Reading mutations on a nanobody against a bacterial monooxygenase

The target is a monooxygenase from an unclassified member of the Paracoccaceae, with this sequence: MKKHFMCTHAFFDDDAKQAFEDASIGMTDRQIFEMMKGEKAEMLGHWRGNDDFFFCHWYAEDEDAIIDHLDKVGFNTLMNTLPNEMPIYMAHDKITDKTAEDMVKEN

The starting design is a nanobody, numbered straight along its chain: QVQLVESGGGLVQAGDSLRLSCAASGRTDDIFVLGWFRQAPGKERERVASIFWDDDEADYADSVKGRFTISRDNAKRTLYLQMNTLKPEDTAVYYCAANDGRFNIYWGQGTQVTVSS

Backbone model:
């Protein structure tokens, strides 16, 4: 059973940040999401500004499934990742008519 | 670990067609996405088109939609760009690029395309 996680990613240094930006410069969101899709973990959202950290929304069996996939795609050579399980997930483009209590109960 | 070599550039007139090729060698089993980029003098490099290695899904820059077609032949390890209805604005060095499934990018040396009016 998969659960929602908010992952904070912090680049090790400026060289790691530049390497990440260089490798991603021509990739579309479709291509990025396809790369981040696995059997036990998949990325559902990506928010990145100009700082040395960014956030991703993961839907995964557990934290290890996320870290294993990130290792597969090379993220762990560039950044630290802190997954935080989020039993309450609400998005404007995905209305479920469930309460926060309902969402916690289902996990 | 992926080496890319472009060919097929040249001098053409506006309205002409031209086909670019990119031969890939080395560890091509790891390729996830292939793409064409271009850089005109004094401008930043920009994406022209890209395509999945294992899927016919392709994406194009707005400036080339309807005129350019990206394709690939996996057996020959070759990426193509068919450029129709060329304009002087298409004048640039065209680069082949490959992204692997480990978040690395590999670049070719580039091939010059010059479109005269």
């Amino acid at each position: 059973m998969k659960k929602h996680f908010m992952c904070t990613h912090a680049f090790f240094d400026d060289d790691a940040k530049q390497a990440f930006e260089d490798a991603s410069i021509g990739m579309t969101d479709r291509q990025i999401f396809e790369m981040m899709k696995g059997e036990k973990a998949e990325m559902l959202g990506h928010w990145r500004g100009n700082d040395d950290f960014f956030f991703c929304h993961w839907y995964a069996e557990d934290e290890d499934a996320i870290i294993d996939h990130l290792d597969k795609v090379g993220f762990n050579t560039l950044m630290n990742t802190l997954p935080n399980e989020m039993p309450i997930y609400m998005a404007h483009d995905k209305i479920t008519d469930k309460t926060a209590e309902d969402m916690v109960k289902e996990n | 670990q992926v080496q890319l070599v472009e060919s097929g550039g040249g001098l053409v007139q506006a309205g002409d067609s031209l086909r670019l090729s990119c031969a890939a060698s080395g560890r091509t089993d790891d390729i996830f996405v292939l793409g064409w980029f271009r850089q005109a003098p004094g401008k930043e490099r920009e994406r022209v088109a890209s395509i999945f290695w294992d899927d016919d899904e392709a994406d194009y820059a707005d400036s080339v939609k309807g005129r350019f077609t990206i394709s690939r032949d996996n057996a020959k390890r070759t990426l193509y760009l068919q450029m129709n209805t060329l304009k002087p604005e298409d004048t640039a060095v065209y680069y082949c690029a490959a992204n692997d499934g480990r978040f690395n990018i590999y670049w070719g040396q580039g091939t010059q395309v010059t479109v005269s009016s």

The structures and the changes in binding described here are all computer predictions, and none of them has been measured in a lab.

In the first round, two mutations arrive together on the starting design. S50G, in CDR2, strips a small hydroxyl side chain down to hydrogen, and N99D, in CDR3, swaps a neutral amide for an acid of nearly the same size. Does the interface tolerate the pair?

Result: Predicted affinity decreases sharply, and the starting design remains the best design so far. Before the change, S50 hydrogen-bonds to the target's Q31, while the N99 side chain hydrogen-bonds to the backbone of the target's A23 and rests against M27. Afterwards the model finds no reliable placement for either residue. Losing the hydroxyl at 50 and adding a negative charge at 99 may both hurt, but this round cannot separate them.

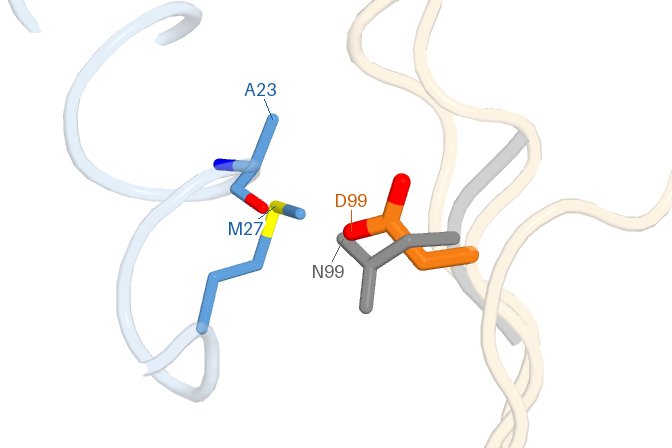
Close-up of N99D, with the old side chain in gray, the new one in orange and the target's A23 and M27 in blue. In every panel, a dashed line is a polar contact in that particular model; the description keeps to bonds found in a majority of the models.

The next round makes one mutation to the starting design, R102T in CDR3. A long, positively charged side chain becomes a short, neutral one that is still polar. Is polarity enough at this position?

Result: The mutation brings a large decrease in predicted affinity, so it is not kept. The R102 side chain hydrogen-bonds to the backbone of the target's K72, and with T102 the model no longer settles on a dependable interface. Threonine can also form hydrogen bonds, so the likelier problem is its lack of arginine's length or charge.

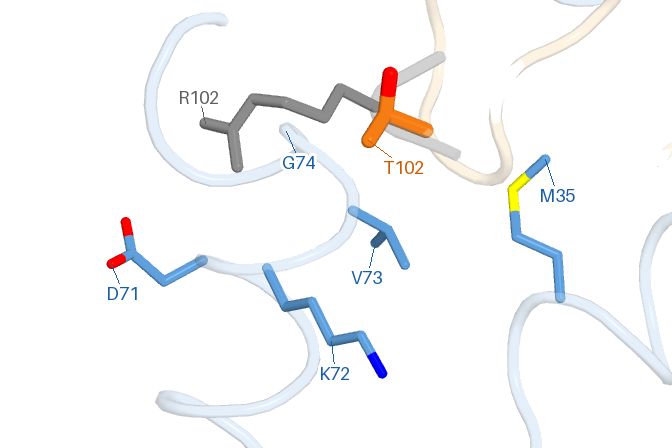
Close-up of R102T with the target's M35, D71, K72, V73 and G74.

Now the mutation is D59T, in CDR2, again on the starting design. The two side chains are similar in size, but the negative charge goes. What happens to binding?

Result: Predicted affinity falls a long way, and the best design so far is unchanged. D59 sits against the target's T28, a contact the model cannot place with confidence once threonine is there. Since size hardly changes, the missing charge is a reasonable suspect, though one packing contact does not show why it would matter so much.

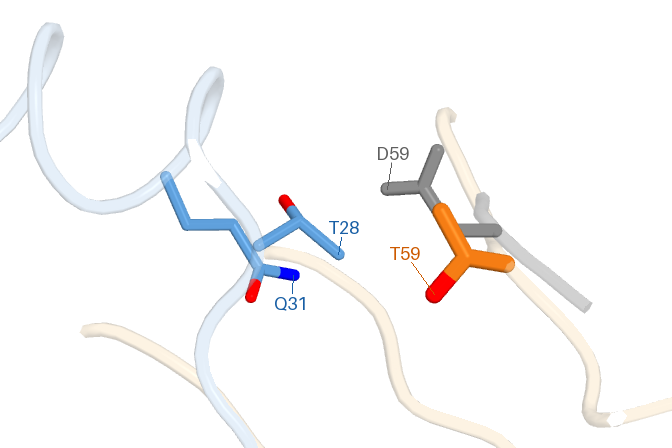
Close-up of D59T with the target's T28 and Q31.

Position 102 comes up again, this time as R102I on the starting design. Isoleucine is greasy and uncharged, and cannot hydrogen-bond through its side chain. Does a hydrophobic residue do any better here?

Result: It does not, as predicted affinity again decreases sharply and R102 stays. The hydrogen bond from the arginine side chain to the backbone of the target's K72 has no replacement, and the predicted interface loses its definition. Taken with R102T, this suggests that the position needs arginine's long, charged side chain, and not merely something polar or something greasy.

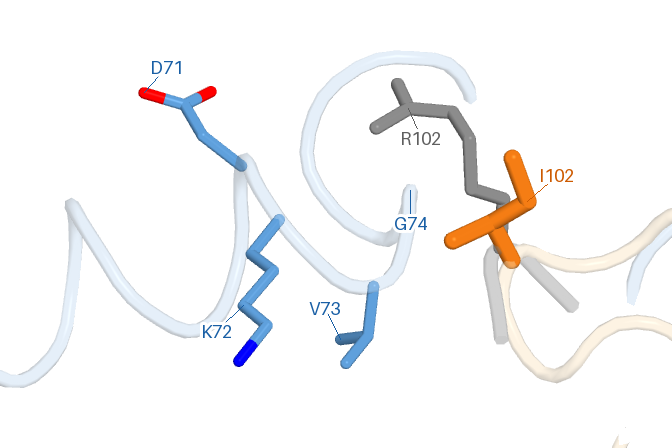
Close-up of R102I with the target's D71, K72, V73 and G74.

Another mutation at position 59 follows, D59H, made on the starting design. Histidine is larger than aspartate, aromatic, and usually neutral or partly positive. Can it stand in for the acid beside the target?

Result: The model expects much weaker binding, and the mutation is dropped. The contact between D59 and the target's T28 is not confidently reproduced by H59. Threonine and histidine differ in size and shape but both lack the acid's negative charge, which fits the idea that the charge counts here.

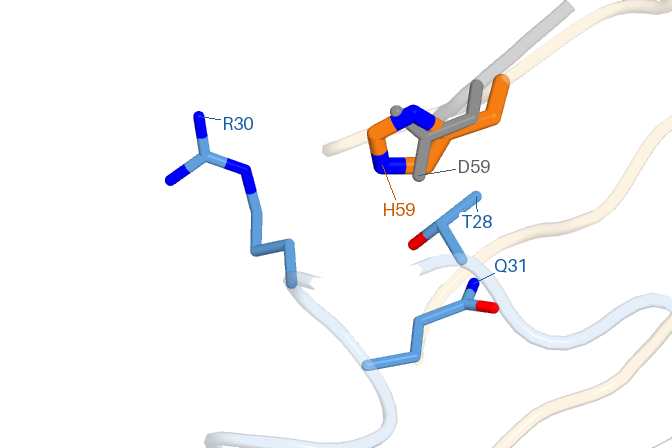
Close-up of D59H with the target's T28, R30 and Q31.

In this round N99H is the only mutation to the starting design. The CDR3 asparagine becomes a histidine, which is bigger and aromatic but still able to hydrogen-bond. Does the loop accept it?

Result: Predicted affinity increases, and the design with N99H becomes the best design so far. The asparagine side chain had one hydrogen bond, to the backbone of the target's A23. The histidine side chain keeps that bond, adds another to the backbone of I25, and still rests against M27. The binder's F37 and W107 also come into contact with I25. The larger polar ring probably helps by reaching more of the target while staying free of a full negative charge.

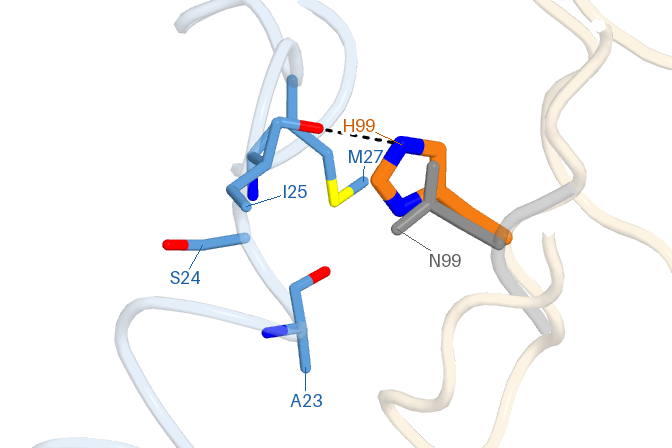
Close-up of N99H with the target's A23, S24, I25 and M27.

With H99 in place, two aromatic residues change at once: F52K in CDR2 and F103A in CDR3. One becomes a long charged chain, the other a single methyl group. How much does the interface depend on these rings?

Result: Predicted affinity drops heavily, and both phenylalanines stay. F52 lies across the target's R30, Q31 and E34, while F103 is buried among F20, A23, S24, M35 and F75. Neither replacement gets a trustworthy position in the model. Alanine is far too small to fill the space F103 occupies, which is a likely part of the loss, but the two mutations are not tested apart.

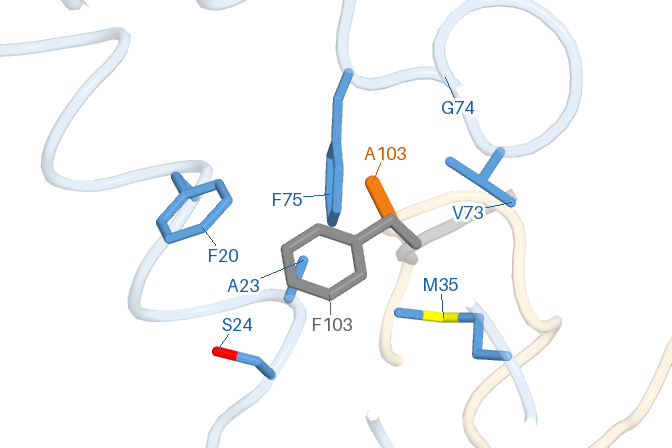
Close-up of F103A with the target's F20, A23, S24, M35, V73, G74 and F75.

The following round pairs I51V, a slight trim in CDR2, with I105G, which removes an entire greasy side chain from CDR3. Both are made on the best design so far. Is the lost bulk missed?

Result: Predicted affinity decreases, though less drastically than in the rounds where the interface falls apart, and neither mutation is kept. I51 had only a marginal contact with the target's Q31, which V51 loses. I105 packs against the target's A23, and G105 hardly reaches it. Elsewhere some contacts appear and others go, including F37 with I25 and E57 with R30. The missing hydrophobic side chain at 105 is the more plausible cause, but the pairing leaves that open.

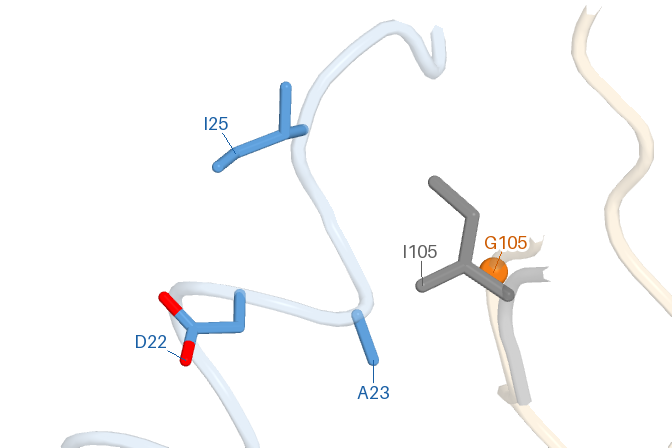
Close-up of I105G with the target's D22, A23 and I25.

Here F52T, in CDR2, is combined with H99I, in CDR3. An aromatic ring gives way to a small polar group, and the recently gained histidine to a greasy side chain. Do these swaps suit their surroundings?

Result: The outcome is a steep decrease in predicted affinity, and both mutations are discarded. F52 had covered the target's R30, Q31 and E34, and the H99 side chain had hydrogen-bonded to the backbone of A23 and I25. The model supports neither new residue in place. Isoleucine's side chain cannot make hydrogen bonds, which may explain some of the damage, but F52T may be just as responsible.

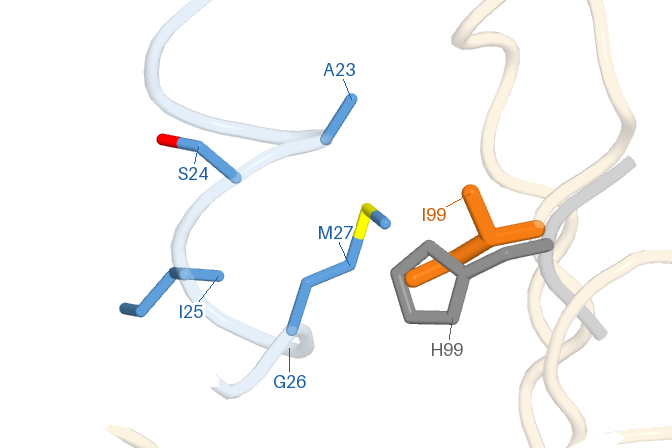
Close-up of H99I with the target's A23, S24, I25, G26 and M27.

This time F32K, in CDR1, joins D59A, in CDR2. The first trades an aromatic ring for a positive charge, and the second cuts an acid back to a methyl group. Does the best design so far absorb both?

Result: Predicted affinity goes down, without the collapse seen when D59 became threonine or histidine, and the design is left as it was. F32 packs against the target's M27, E34 and M35, whereas K32 holds no steady contact. A59 only grazes T28. H99 also loses its hydrogen bond to the backbone of A23, while F103 shifts to touch M27, M36 and V73. A charged lysine is probably a poor match for the two methionines, but D59A could share the blame.

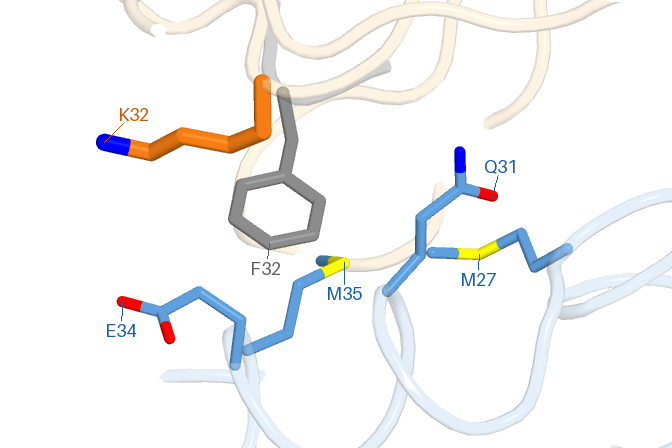
Close-up of F32K with the target's M27, Q31, E34 and M35.

A gentler mutation now stands alone: E57D in CDR2, which keeps the negative charge but shortens the side chain. Does that small difference matter?

Result: Predicted affinity stays about the same, and E57 is retained because the change brings no gain. E57 forms a salt bridge with the target's R30 and packs against it, while the shorter D57 makes only slight contact. It seems that this salt bridge, although sensible chemistry, adds little to the prediction.

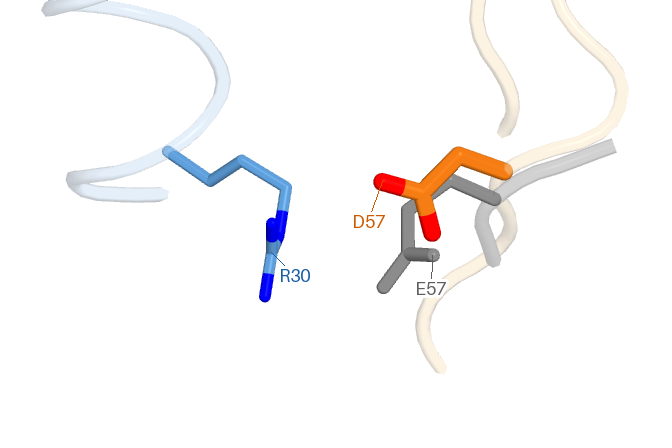
Close-up of E57D with the target's R30.

Two CDR3 mutations are made together in this round. D100T removes a negative charge, and I105L reshapes a greasy side chain without changing its size. What do they do to the best design so far?

Result: Predicted affinity increases, and both mutations are carried forward. At 100, aspartate and threonine alike make only a faint contact with the target's M35. At 105, isoleucine packs against A23, and leucine packs against both A23 and I25. The added hydrophobic contact makes I105L the easier of the two to explain, but the gain belongs to the pair, as neither is tested alone.

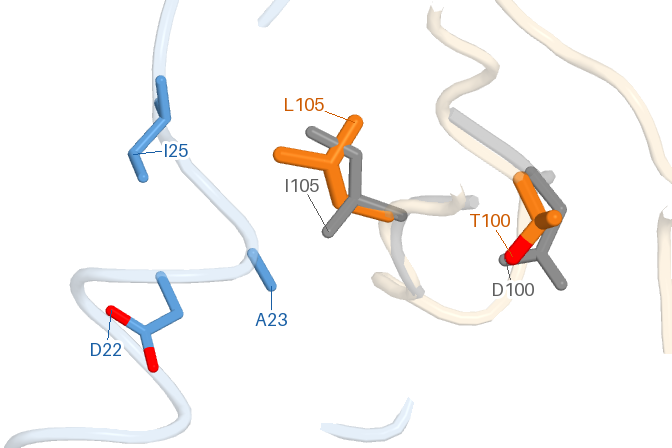
Close-up of I105L and D100T with the target's D22, A23 and I25.

Position 50 returns with S50A, a single mutation in CDR2. Only the hydroxyl is lost, and size barely changes. Can such a small group be spared?

Result: Predicted affinity is sharply reduced, so S50 stays. Its hydrogen bond to the target's Q31 disappears, leaving A50 with a faint touch, and D59 loses its contact with T28 as well. Because alanine is so close to serine in size, the missing hydrogen bond is the natural explanation.

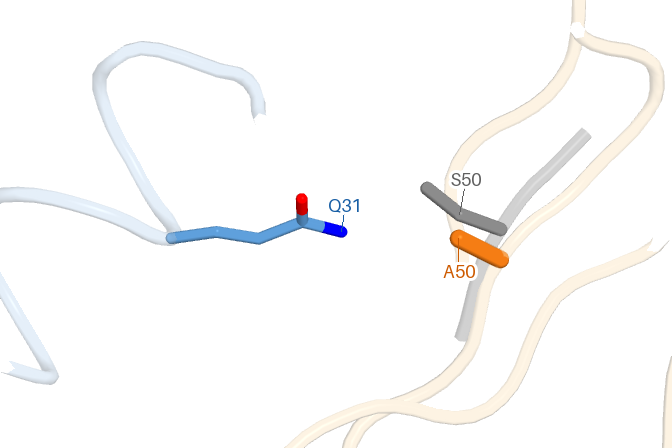
Close-up of S50A with the target's Q31.

Next come F52W, in CDR2, and N104R, in CDR3. One aromatic ring is exchanged for a larger one, and a neutral side chain for a long positive one. Does the best design so far accommodate the extra bulk and charge?

Result: The pair costs the design heavily in predicted affinity, and neither mutation is adopted. Yet W52 covers the same target residues as F52 did, R30, Q31 and E34, and R104 touches A23 as lightly as N104. The backbone of F103 even gains a hydrogen bond with the backbone of V73. The contacts do not explain this result.

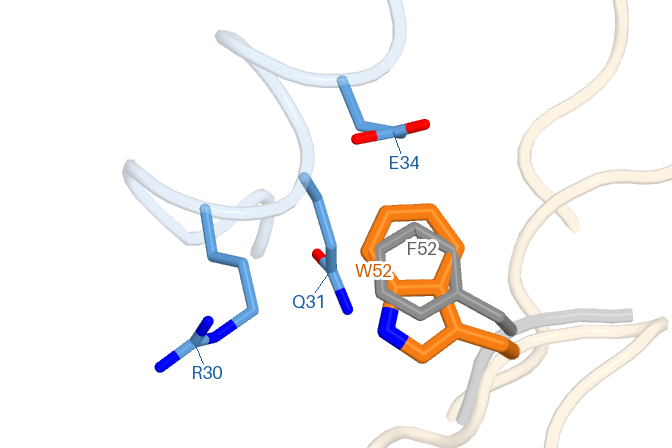
Close-up of F52W with the target's R30, Q31 and E34.

L105F now changes the CDR3 leucine to a phenylalanine. The residue remains hydrophobic but becomes bulkier and aromatic. Is more greasy surface better here?

Result: Predicted affinity decreases by a large margin, and L105 is kept. Leucine packs against the target's A23 and I25, but with F105 the model offers no arrangement it can trust. Hydrophobic character is preserved, so the size or flat shape of the ring is the probable difficulty.

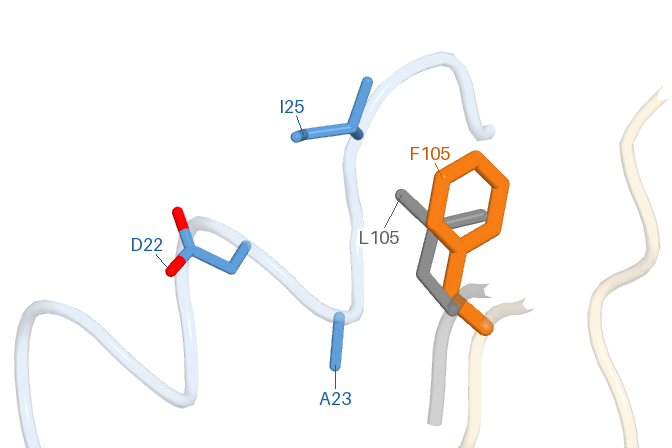
Close-up of L105F with the target's D22, A23 and I25.

Two hydrophobic CDR3 residues change in this round: F103L gives up an aromatic ring but stays greasy, and L105R brings in a long positive charge. Can the loop still hold its place?

Result: It appears not, since predicted affinity plunges and the best design so far stands. F103 had packed among the target's F20, A23, S24, M35 and F75, and L105 against A23 and I25. Neither contact set survives with any confidence. A charged arginine is a doubtful neighbour for alanine and isoleucine, but the loss of the ring at 103 may weigh as much.

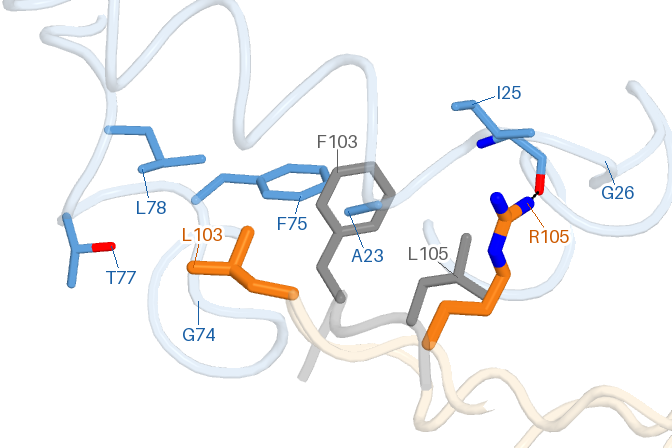
Close-up of F103L and L105R with the target's A23, I25, G26, G74, F75, T77 and L78.

The best design overall therefore carries N99H, D100T and I105L, and its predicted affinity is far higher than that of the starting design: QVQLVESGGGLVQAGDSLRLSCAASGRTDDIFVLGWFRQAPGKERERVASIFWDDDEADYADSVKGRFTISRDNAKRTLYLQMNTLKPEDTAVYYCAAHTGRFNLYWGQGTQVTVSS

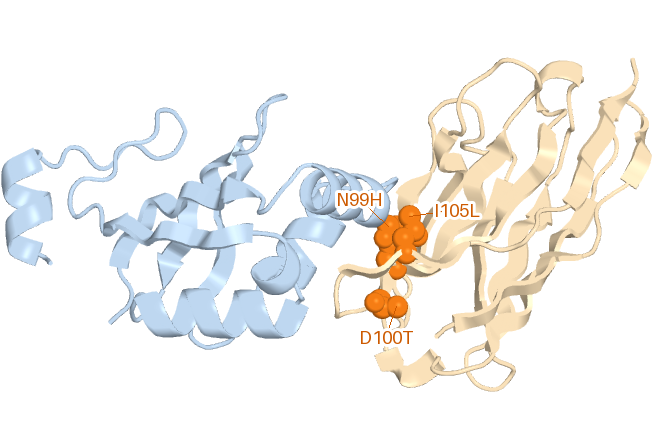
The whole final complex, with the target in pale blue, the binder in pale orange and the side chains that differ from the start shown as orange spheres.

What does this target want from a binder? The predictions favor a CDR3 that combines greasy and polar contacts. Position 103 appears to want a phenylalanine to fill the pocket around F20, A23, M35 and F75, although its replacements were only tried alongside other mutations. Position 105 favors a medium-sized hydrophobic residue, leucine or isoleucine. Phenylalanine there does badly on its own, and glycine and arginine fare poorly in company.

Position 99 favors a polar side chain that can hydrogen-bond to the target's backbone at A23 and, with histidine, I25. Aspartate and isoleucine both appear in losing pairs. Position 102 calls for arginine, as neither threonine nor isoleucine replaces it.

In CDR2, the clearest need is for serine at 50, whose hydroxyl bonds to Q31, and for aspartate at 59 beside T28, even though that contact alone does not explain its importance. Phenylalanine at 52 is best left alone, with the caution that all its replacements came with a partner. The same caution applies to phenylalanine at 32 in CDR1, which lies near two methionines. Position 57 is more forgiving, since glutamate and aspartate score alike in the predictions.

The things to avoid are trimming the large aromatic residues, removing side chains that hydrogen-bond to the target, and placing charge where the target is greasy. Matching contacts are no guarantee either, as the round with F52W and N104R shows.